Engineer: The target is a B box-type domain-containing protein from the Asgard group: MYHVAASSCEICGEDEMHLVSCKMCGAYVCPQCVTHDTQLCLNCVEARCQICGEYLASRACNICGRLVCEDHGMKVDESTICDYCRKREA

The starting antibody Fv, its heavy (HC) and light (LC) chains each numbered sequentially, is: VH: QVQLVQSGAEVKKPGASVKVSCKASGYSLYAAYIHWVRQAPGQGLEWMGTIIVLFGMTNYAQKFQGRVSMTRDTSTSTVYMELSSLRYEDTAVYYCARPPPRLRPSDPNISPTAMAYWGQGTLVTVSS VL: QSVLTQPASVSGSPGQSITISCTGTSSDIGRYDLVSWYQQHPGKAPKLMIYEVSKRPSGVSSRFSGSKSGNTASLTISGLQAEDEADYYCFSRASDLTWVFGGGTKLTVL

Structure prediction before any mutation:
């Protein structure tokens, strides 16, 4: 649903009459701060799991720094090893 | 276009602290992986540490443990590096650097060793 | 602390190929494919030339290539040109999961 609920974009802060909601996080953002084809805000695009792209990342790989969700990062004590790095070690 | 703009040069006395800022323009730092690197006059590059902005997670070179603090302000797309108990040998140019941001879902997955974007550098001079 | 060893200097003539080495251990260079190479001209910020051992970012000449064998990573510059004269640094994941630069190599052309 298209709403004029907020006067400013939650990412860039510019005043905008026609904000669009991010399909992943629900943030209200201007057309320049959302993808046209998937309707994801720029924060969510960068914060997605770098393995699957399906979910927001909850951890970072301690080896390579890739952002990963629970399904694509193996937890070893307090560390996380992503699927890319785990496969390269095998 | 992606740019990292750092705060201006500083002159400090031994024992003082310095806080260098690194601000993104053209994109958000929300999920950024930021390196801080310094270079003393006539010397090589020295890695100081990283911050993963999304989680506020830091990792520091052992040499700087206890003297360095890397922080973030997501509302202003800015990260900071603070170095305390300054010594003469801390005179250097300090850089922030990051891999390319993923601005589209199709952008490639790149490891944090790909420091493609560098700030302009901040000269910190420690003198009496 | 981990150390990545580079020659202090290398030289070559225009048109030649040269190789700059970066030697670590089986716990860093030999373990991870996370080596990158940076070019630095005097007074300027470093420029990324190679990442993940052998990948070249867009805008970097195909004259630059990277490789790794055992515990040694290599940067090769073919068709050497005057503007290639600069300092070159390798950068890698260290065994303690920090990051480390090599000591740097000054490349002189002619």
């Amino acid at each position: 649903m298209y709403h004029v609920a907020a006067s400013s974009c939650e990412i860039c802060g510019e005043d905008e009459m026609h904000l669009v909601s991010c399909k992943m996080c629900g943030a209200y953002v201007c057309p320049q701060c959302v993808t046209h084809d998937t309707q994801l805000c720029l924060n969510c695009v960068e914060a997605r799991c770098q393995i699957c792209g399906e979910y927001l990342a909850s951890r970072a790989c301690n080896i390579c720094g890739r952002l990963v969700c629970e399904d694509h990062g193996m937890k070893v004590d307090e560390s996380t090893i992503c699927d890319y790095c785990r496969k390269r070690e095998a | 276009q992606v740019q990292l703009v750092q705060s201006g040069a500083e002159v400090k006395k031994p024992g003082a602290s310095v806080k260098v800022s690194c601000k993104a323009s053209g994109y958000s730092l929300y999920a950024a992986y930021i390196h801080w690197v310094r270079q003393a006059p006539g010397q090589g590059l020295e890695w100081m540490g990283t911050i993963i902005v999304l989680f506020g997670m830091t990792n520091y070179a052992q040499k700087f443990q206890g003297r360095v603090s890397m922080t973030r302000d997501t509302s202003t797309s800015t990260v900071y590096m603070e170095l305390s108990s300054l010594r003469y040998e801390d005179t250097a140019v300090y850089y922030c650097a990051r891999p390319p941001p993923r601005l589209r879902p199709s952008d490639p997955n790149i490891s944090p060793t790909a420091m493609a974007y560098w700030g302009q550098g901040t000269l910190v001079t420690v003198s009496s | 602390q981990s150390v990545l060893t580079q020659p202090a200097s290398v030289s070559g003539s225009p048109g030649q190929s040269i190789t700059i080495s970066c030697t670590g251990t089986s716990s860093d260079i030999g373990r991870y494919d996370l080596v990158s190479w940076y070019q630095q001209h005097p007074g300027k910020a470093p420029k990324l030339m190679i990442y993940e051992v052998s990948k070249r970012p867009s805008g970097v000449s195909s004259r630059f290539s990277g490789s790794k064998s055992g515990n040694t990573a290599s940067l090769t510059i073919s068709g050497l040109q005057a503007e290639d004269e600069a300092d070159y640094y390798c950068f890698s994941r260290a065994s303690d999961l920090t990051w480390v630069f090599g000591g740097g190599t000054k490349l002189t052309v002619l």

Analyst: All structures and binding effects here are computed predictions, not laboratory measurements.

Engineer: The first mutant has HC F55D, HC R104L and LC Y32G. The phenylalanine lies against target S58, R59 and A60, the arginine grazes V45, and the tyrosine meets I63. What happens?

Analyst: It ranks far worse than the start, with no reliable placement on the target. Removing two aromatic contacts is a plausible cause.

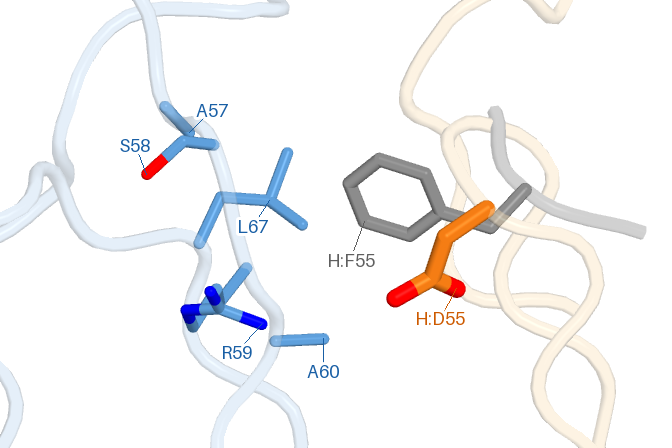
HC F55D, with the old side chain gray, the new orange, and target S58, R59 and A60 blue. Each close-up shows one of several predicted models, with close polar atoms joined by dashes; the description keeps to bonds found in a majority of the models.

Engineer: What about HC R104W and N109Q? The arginine grazes target V45, and the asparagine hydrogen-bonds to Q50.

Analyst: The ranking hardly moves, so the start stays. Tryptophan meets target R48 and glutamine's backbone bonds to R66, perhaps an even trade.

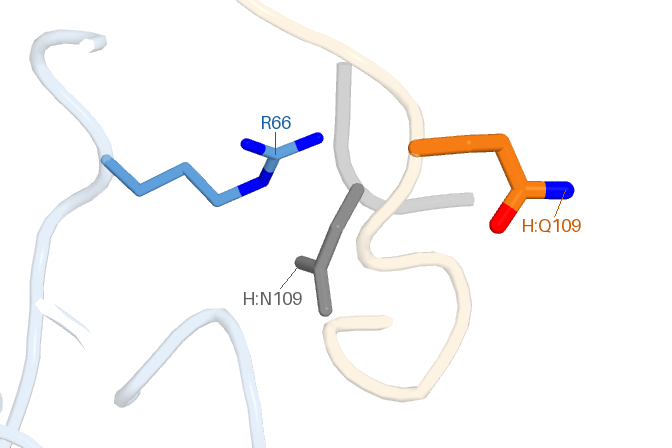
HC N109Q near target R66, with the old binder overlaid on the new pose.

Engineer: Next come HC Y27W, Y33N and I110L with LC R93H. HC Y27 has no steady contact, HC Y33 covers target G65, HC I110 brushes Q50, and LC R93 bonds to the N62 and I63 backbones.

Analyst: The modelled interface improves, making this the running best. Asparagine hydrogen-bonds to target G65's backbone, histidine keeps I63, and the other two touch only lightly. LC L97 gains a backbone bond to target N62. Satisfying exposed backbone may help, though no change is isolated.

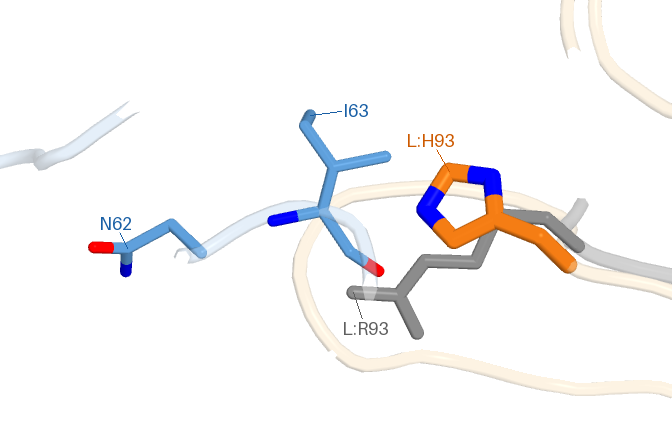
LC R93H beside target N62 and I63.

Engineer: And HC N109T with S111E? The asparagine bonds to target Q50's backbone, while the serine skims R66.

Analyst: It ranks about level and is not kept. Threonine rests on target Q50 without that bond, which seems dispensable, and glutamate forms no salt bridge with R66.

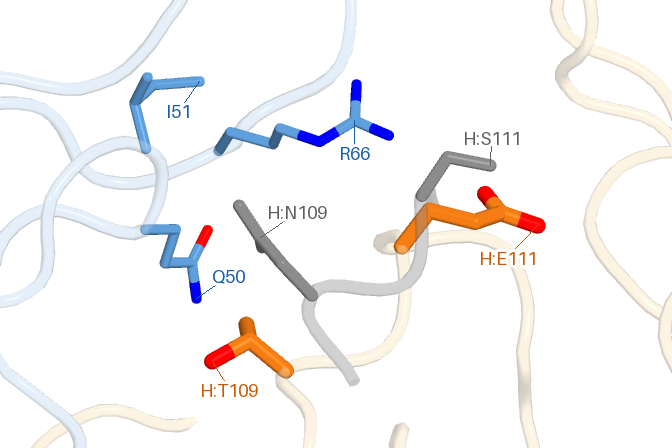
HC N109T and S111E with target Q50, I51 and R66.

Engineer: How do HC Y30H, HC I52Y and LC K55W fare? The tyrosine spans target N43 and A47, the isoleucine meets A60, and the lysine has no lasting partner.

Analyst: They rank worse. Histidine loses target A47, the new tyrosine covers A60 and G65, and tryptophan stays uninvolved. The smaller ring may cover the target helix less well.

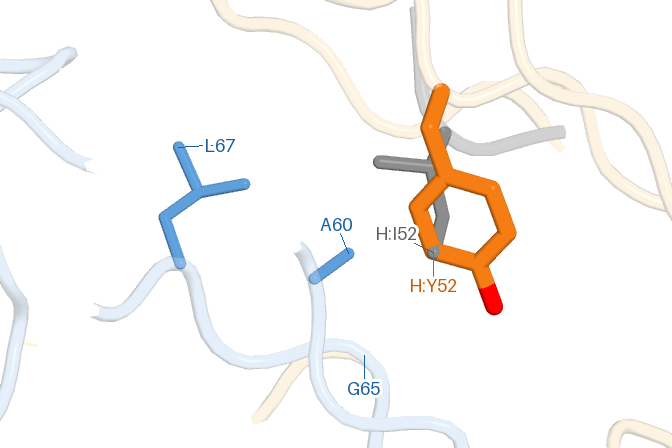
HC I52Y near target A60, G65 and L67.

Engineer: Consider HC Y30L, F55L, R102Y and R104Y. The tyrosine contacts target N43 and A47, the phenylalanine S58 through A60 and L67, and both arginines graze V45.

Analyst: The modelled interface deteriorates. The leucines give up target A47, S58 and L67, and of the new tyrosines only HC Y102 finds a partner, Q50. Leucine probably cannot replace a broad aromatic face.

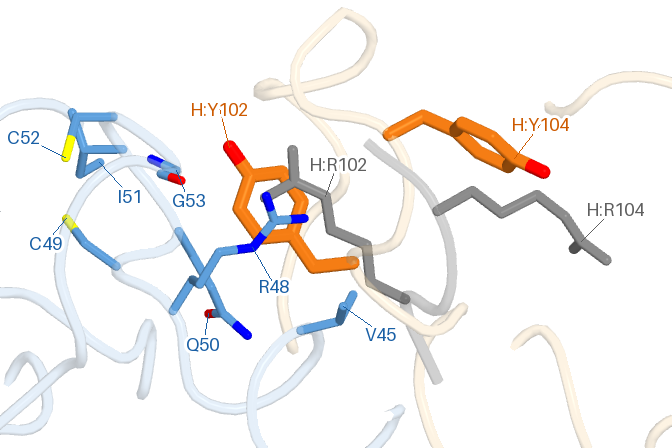
HC R102Y and R104Y with target V45, R48 and Q50.

Engineer: What of HC N33K, HC N109T and LC E52Q? The asparagines bond to the backbones of target G65 and Q50, respectively, and the glutamate pairs with R66.

Analyst: This ranks far worse. Lysine bonds to target Q50 instead of G65, threonine meets R66, and glutamine loses the salt bridge. Since the threonine was tolerated earlier, the other two changes are likelier causes.

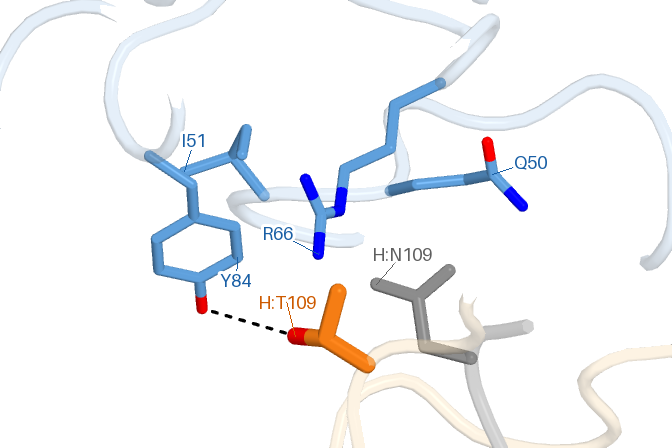
HC N109T near target Q50, R66 and Y84.

Engineer: Take HC Y30N, M57L and S111E. The tyrosine sits on target N43 and A47, the methionine on A60, and the serine brushes R66.

Analyst: The mutant ranks worse. Asparagine makes no steady contact, leucine scarcely reaches target A60, and glutamate only skims R66. Reduced packing probably explains it.

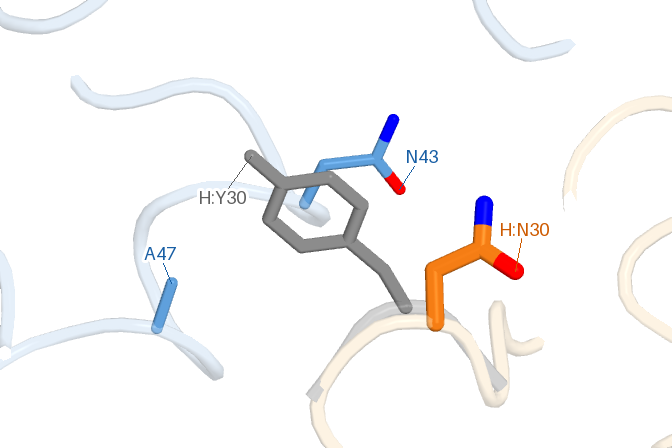
HC Y30N beside target N43 and A47.

Engineer: And HC L54A, R102K and L103M? The first leucine contacts target A47 and L67; the other two residues touch lightly around V45.

Analyst: Here the modelled interface deteriorates. Alanine loses target A47, lysine approaches the positive R48, and methionine grazes T35 and L42. Lost hydrophobic contact and charge repulsion could both contribute.

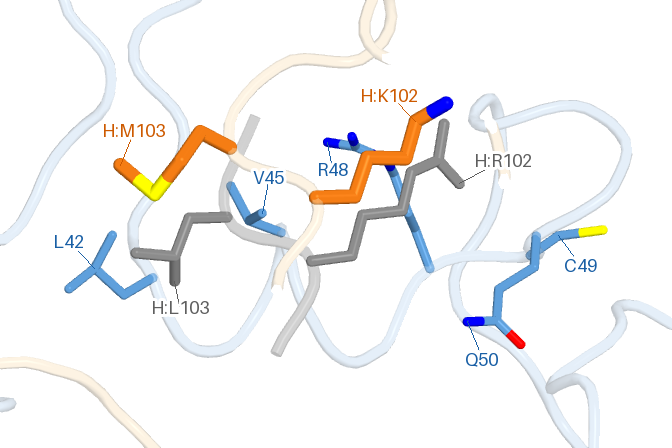
HC R102K and L103M with target L42, V45 and R48.

Engineer: What follows from HC L110Y and P112S? The leucine skims target Q50 and R66, and the proline rests on C64 and G65.

Analyst: It ranks worse. Tyrosine meets target Q50, while serine bonds to C64's backbone and contacts R66. These apparently do not make up for proline's rigid fit against the loop.

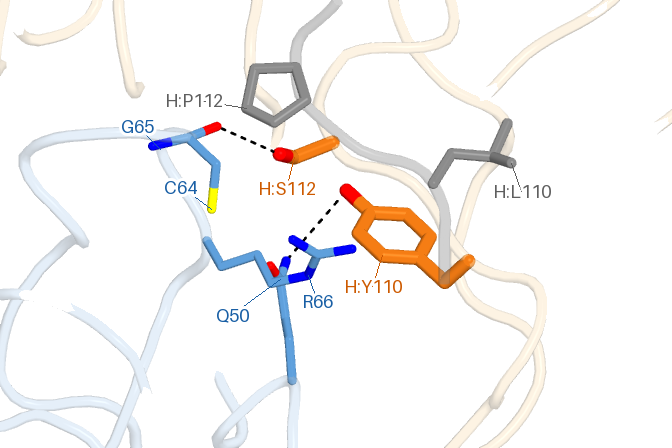
HC P112S and L110Y near target Q50, C64, G65 and R66.

Engineer: Now HC L54R and L110F. The first leucine lies against target A47 and L67, and the second brushes Q50 and R66.

Analyst: The pair ranks worse. Arginine keeps target L67 but loses A47, while phenylalanine contacts Q50 and bonds through its backbone to R66. A charge may suit that nonpolar patch poorly.

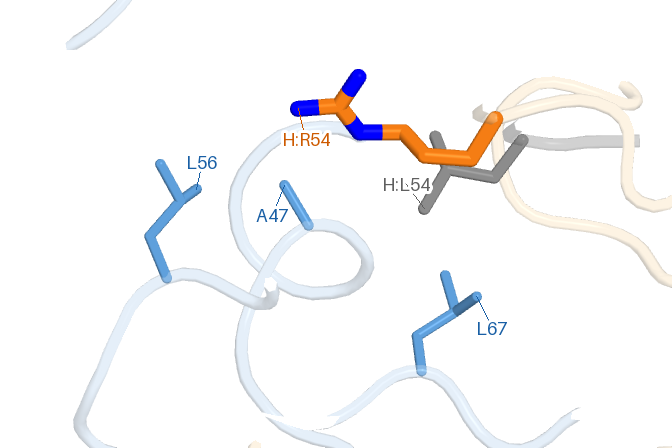
HC L54R with target A47, L56 and L67.

Engineer: How about HC A32P and P105A? The alanine has no steady contact, and the proline just reaches target R48.

Analyst: The modelled interface improves, and both changes carry forward. The new proline grazes target E46, and the alanine R48 and C52. Such faint contacts do not explain the gain; altered loop shapes might.

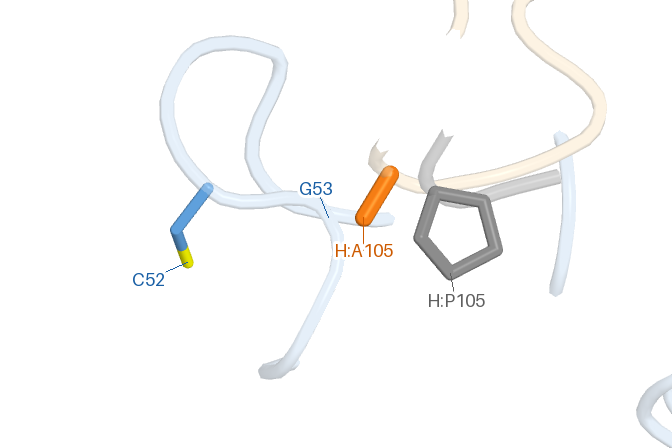
HC P105A near target C52 and G53, with the old binder overlaid on the new pose.

Engineer: Next are HC R98Y, HC L103Y and LC L97V. The arginine pairs with target E46, while the leucines make backbone bonds to R48 and I63, respectively.

Analyst: That ranks worse. HC Y98 loses contact, HC Y103 meets target L42 and E46, and valine touches N62 without the I63 bond. Losing the salt bridge and that bond likely outweighs the added packing.

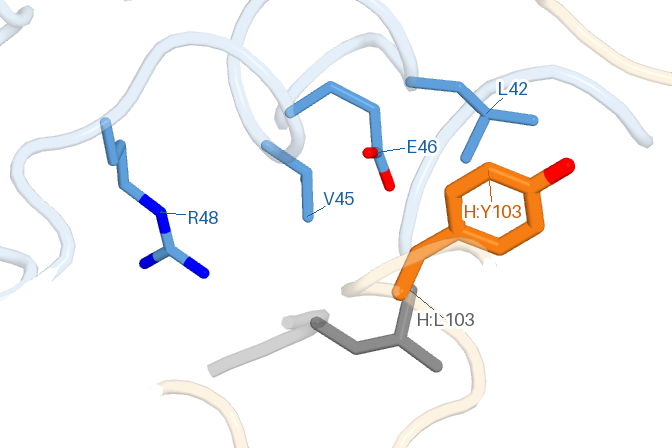
HC L103Y beside target L42, V45, E46 and R48.

Engineer: And HC S28T, HC R102N and LC D96N? The serine contacts target L42 and N43, the arginine bonds to R48, Q50 and I51, and the aspartate touches N62.

Analyst: This ranks better and becomes the running best. HC N102 hydrogen-bonds to the backbones of target V45 and R48, and through its own backbone to E46 and R48. The other two keep their contacts, and HC A105 settles against target C52. A short amide may fit the helix end well, though it cannot take sole credit.

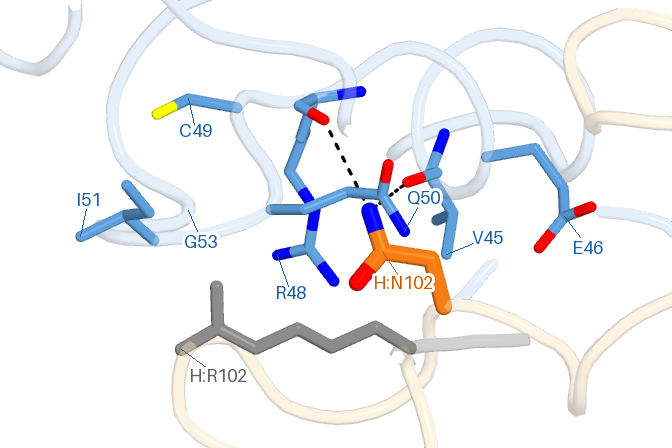
HC R102N with target V45, E46, R48 and Q50.

Engineer: Consider HC Y30L and L54I with LC Y32R and L97V. Both old HC residues touch target A47; LC Y32 covers target I63 and E89, and LC L97 bonds to I63.

Analyst: The modelled interface deteriorates sharply. Isoleucine adds target L67 and arginine pairs with E89, but leucine loses A47 and valine the I63 bond. Those recurring losses may dominate.

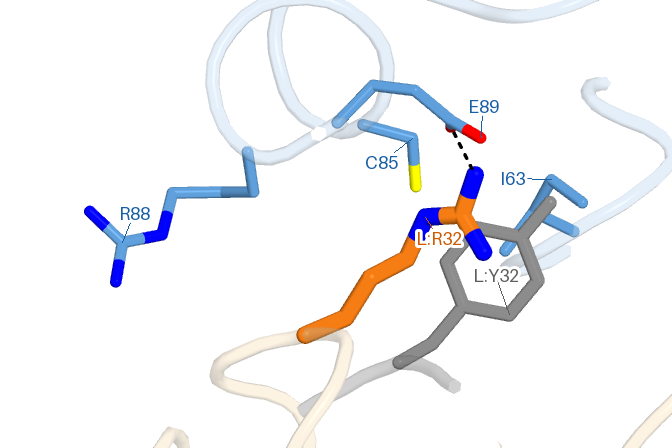
LC Y32R near target I63, R88 and E89.

Engineer: What about HC P32Y and P112V with LC E52T and L97V? In order, the old residues graze target E46, cover C64 through R66, pair with R66, and bond to I63.

Analyst: It ranks far worse. Tyrosine still only grazes target E46, while the G65 packing, R66 salt bridge and I63 bond disappear. The grip around that target loop probably suffers at several points.

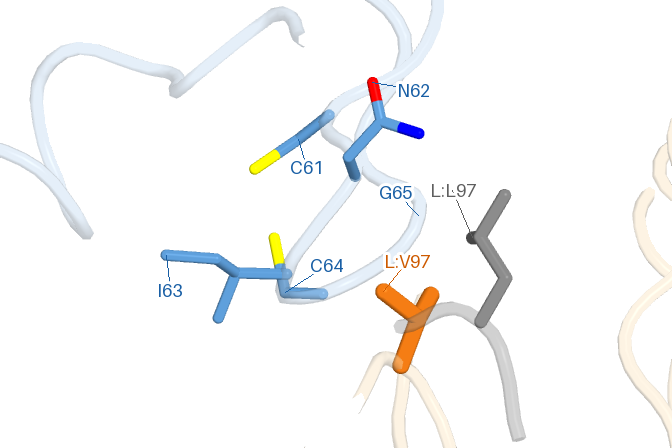
LC L97V beside target N62, I63 and C64.

Engineer: Take HC Y30E, I52L and N102S with LC Y32F. HC Y30 meets target N43 and A47, the isoleucine A60, the asparagine V45, E46 and R48, and the LC tyrosine I63 and E89.

Analyst: There is a large deterioration in the modelled interface. Glutamate loses target A47, leucine shifts to L67, serine keeps only a backbone bond to R48, and phenylalanine loses E89. Even conservative changes may add to the damage.

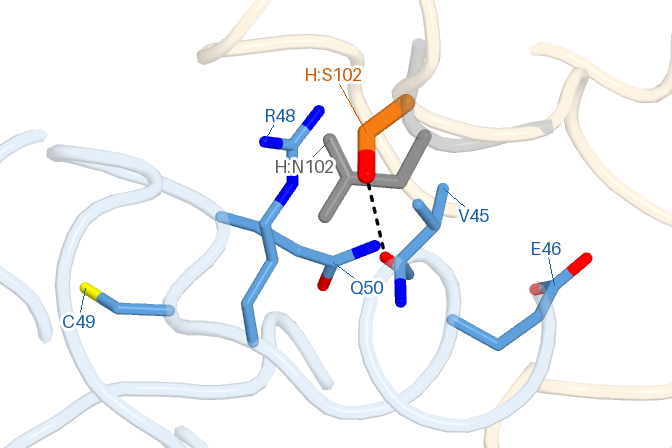
HC N102S with target V45, E46 and R48.

Engineer: And HC L54I, P101L and N109P? The leucine rests on target A47, the proline skims E46, and the asparagine now lacks a steady partner.

Analyst: The ranking is essentially unchanged, so the running best stays. Isoleucine keeps target A47 and adds L67, while the others touch only faintly. Preserving the hydrophobic contact may explain the tolerance.

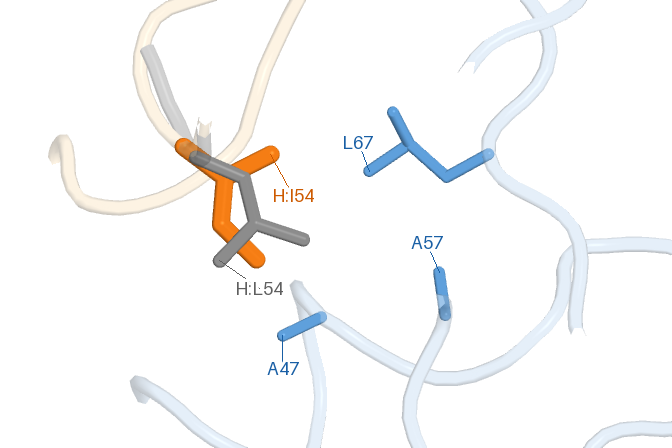
HC L54I near target A47, A57 and L67.

Engineer: Which design is best overall?

Analyst: It carries HC Y27W, S28T, A32P, Y33N, R102N, P105A and I110L, plus LC R93H and D96N. It ranks far better than the start, with a confidently predicted interface: VH: QVQLVQSGAEVKKPGASVKVSCKASGWTLYAPNIHWVRQAPGQGLEWMGTIIVLFGMTNYAQKFQGRVSMTRDTSTSTVYMELSSLRYEDTAVYYCARPPPNLRASDPNLSPTAMAYWGQGTLVTVSS VL: QSVLTQPASVSGSPGQSITISCTGTSSDIGRYDLVSWYQQHPGKAPKLMIYEVSKRPSGVSSRFSGSKSGNTASLTISGLQAEDEADYYCFSHASNLTWVFGGGTKLTVL

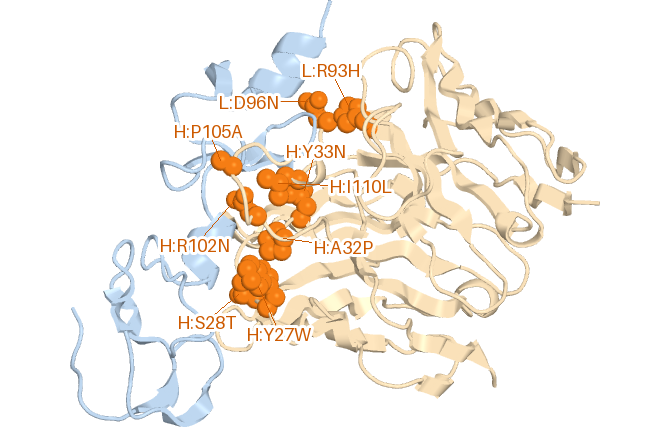
The final complex, with the target pale blue, the binder pale orange, and side chains differing from the start as orange spheres.

Engineer: What does this target want from a binder?

Analyst: The changes came in groups, so individual roles are inferred. The predictions favor aromatic coverage, with HC Y30 over target N43 and A47, HC F55 along the S58 to A60 strand, and LC Y32 on I63 and E89. They also favor leucine or isoleucine at HC 54 against target A47, and proline at HC 112 against C64 through R66.

Exposed target backbone appears to suit compact polar partners: HC N33 at G65, HC N102 at V45 and R48, and LC H93 at I63. Charges should stay paired, especially HC R98 with target E46 and LC E52 with target R66.

HC 109 tolerates variety. The predictions argue against shrinking the aromatic contacts, breaking those salt bridges, placing lysine near target R48, or replacing LC L97 with valine, which repeatedly accompanies a lost backbone bond.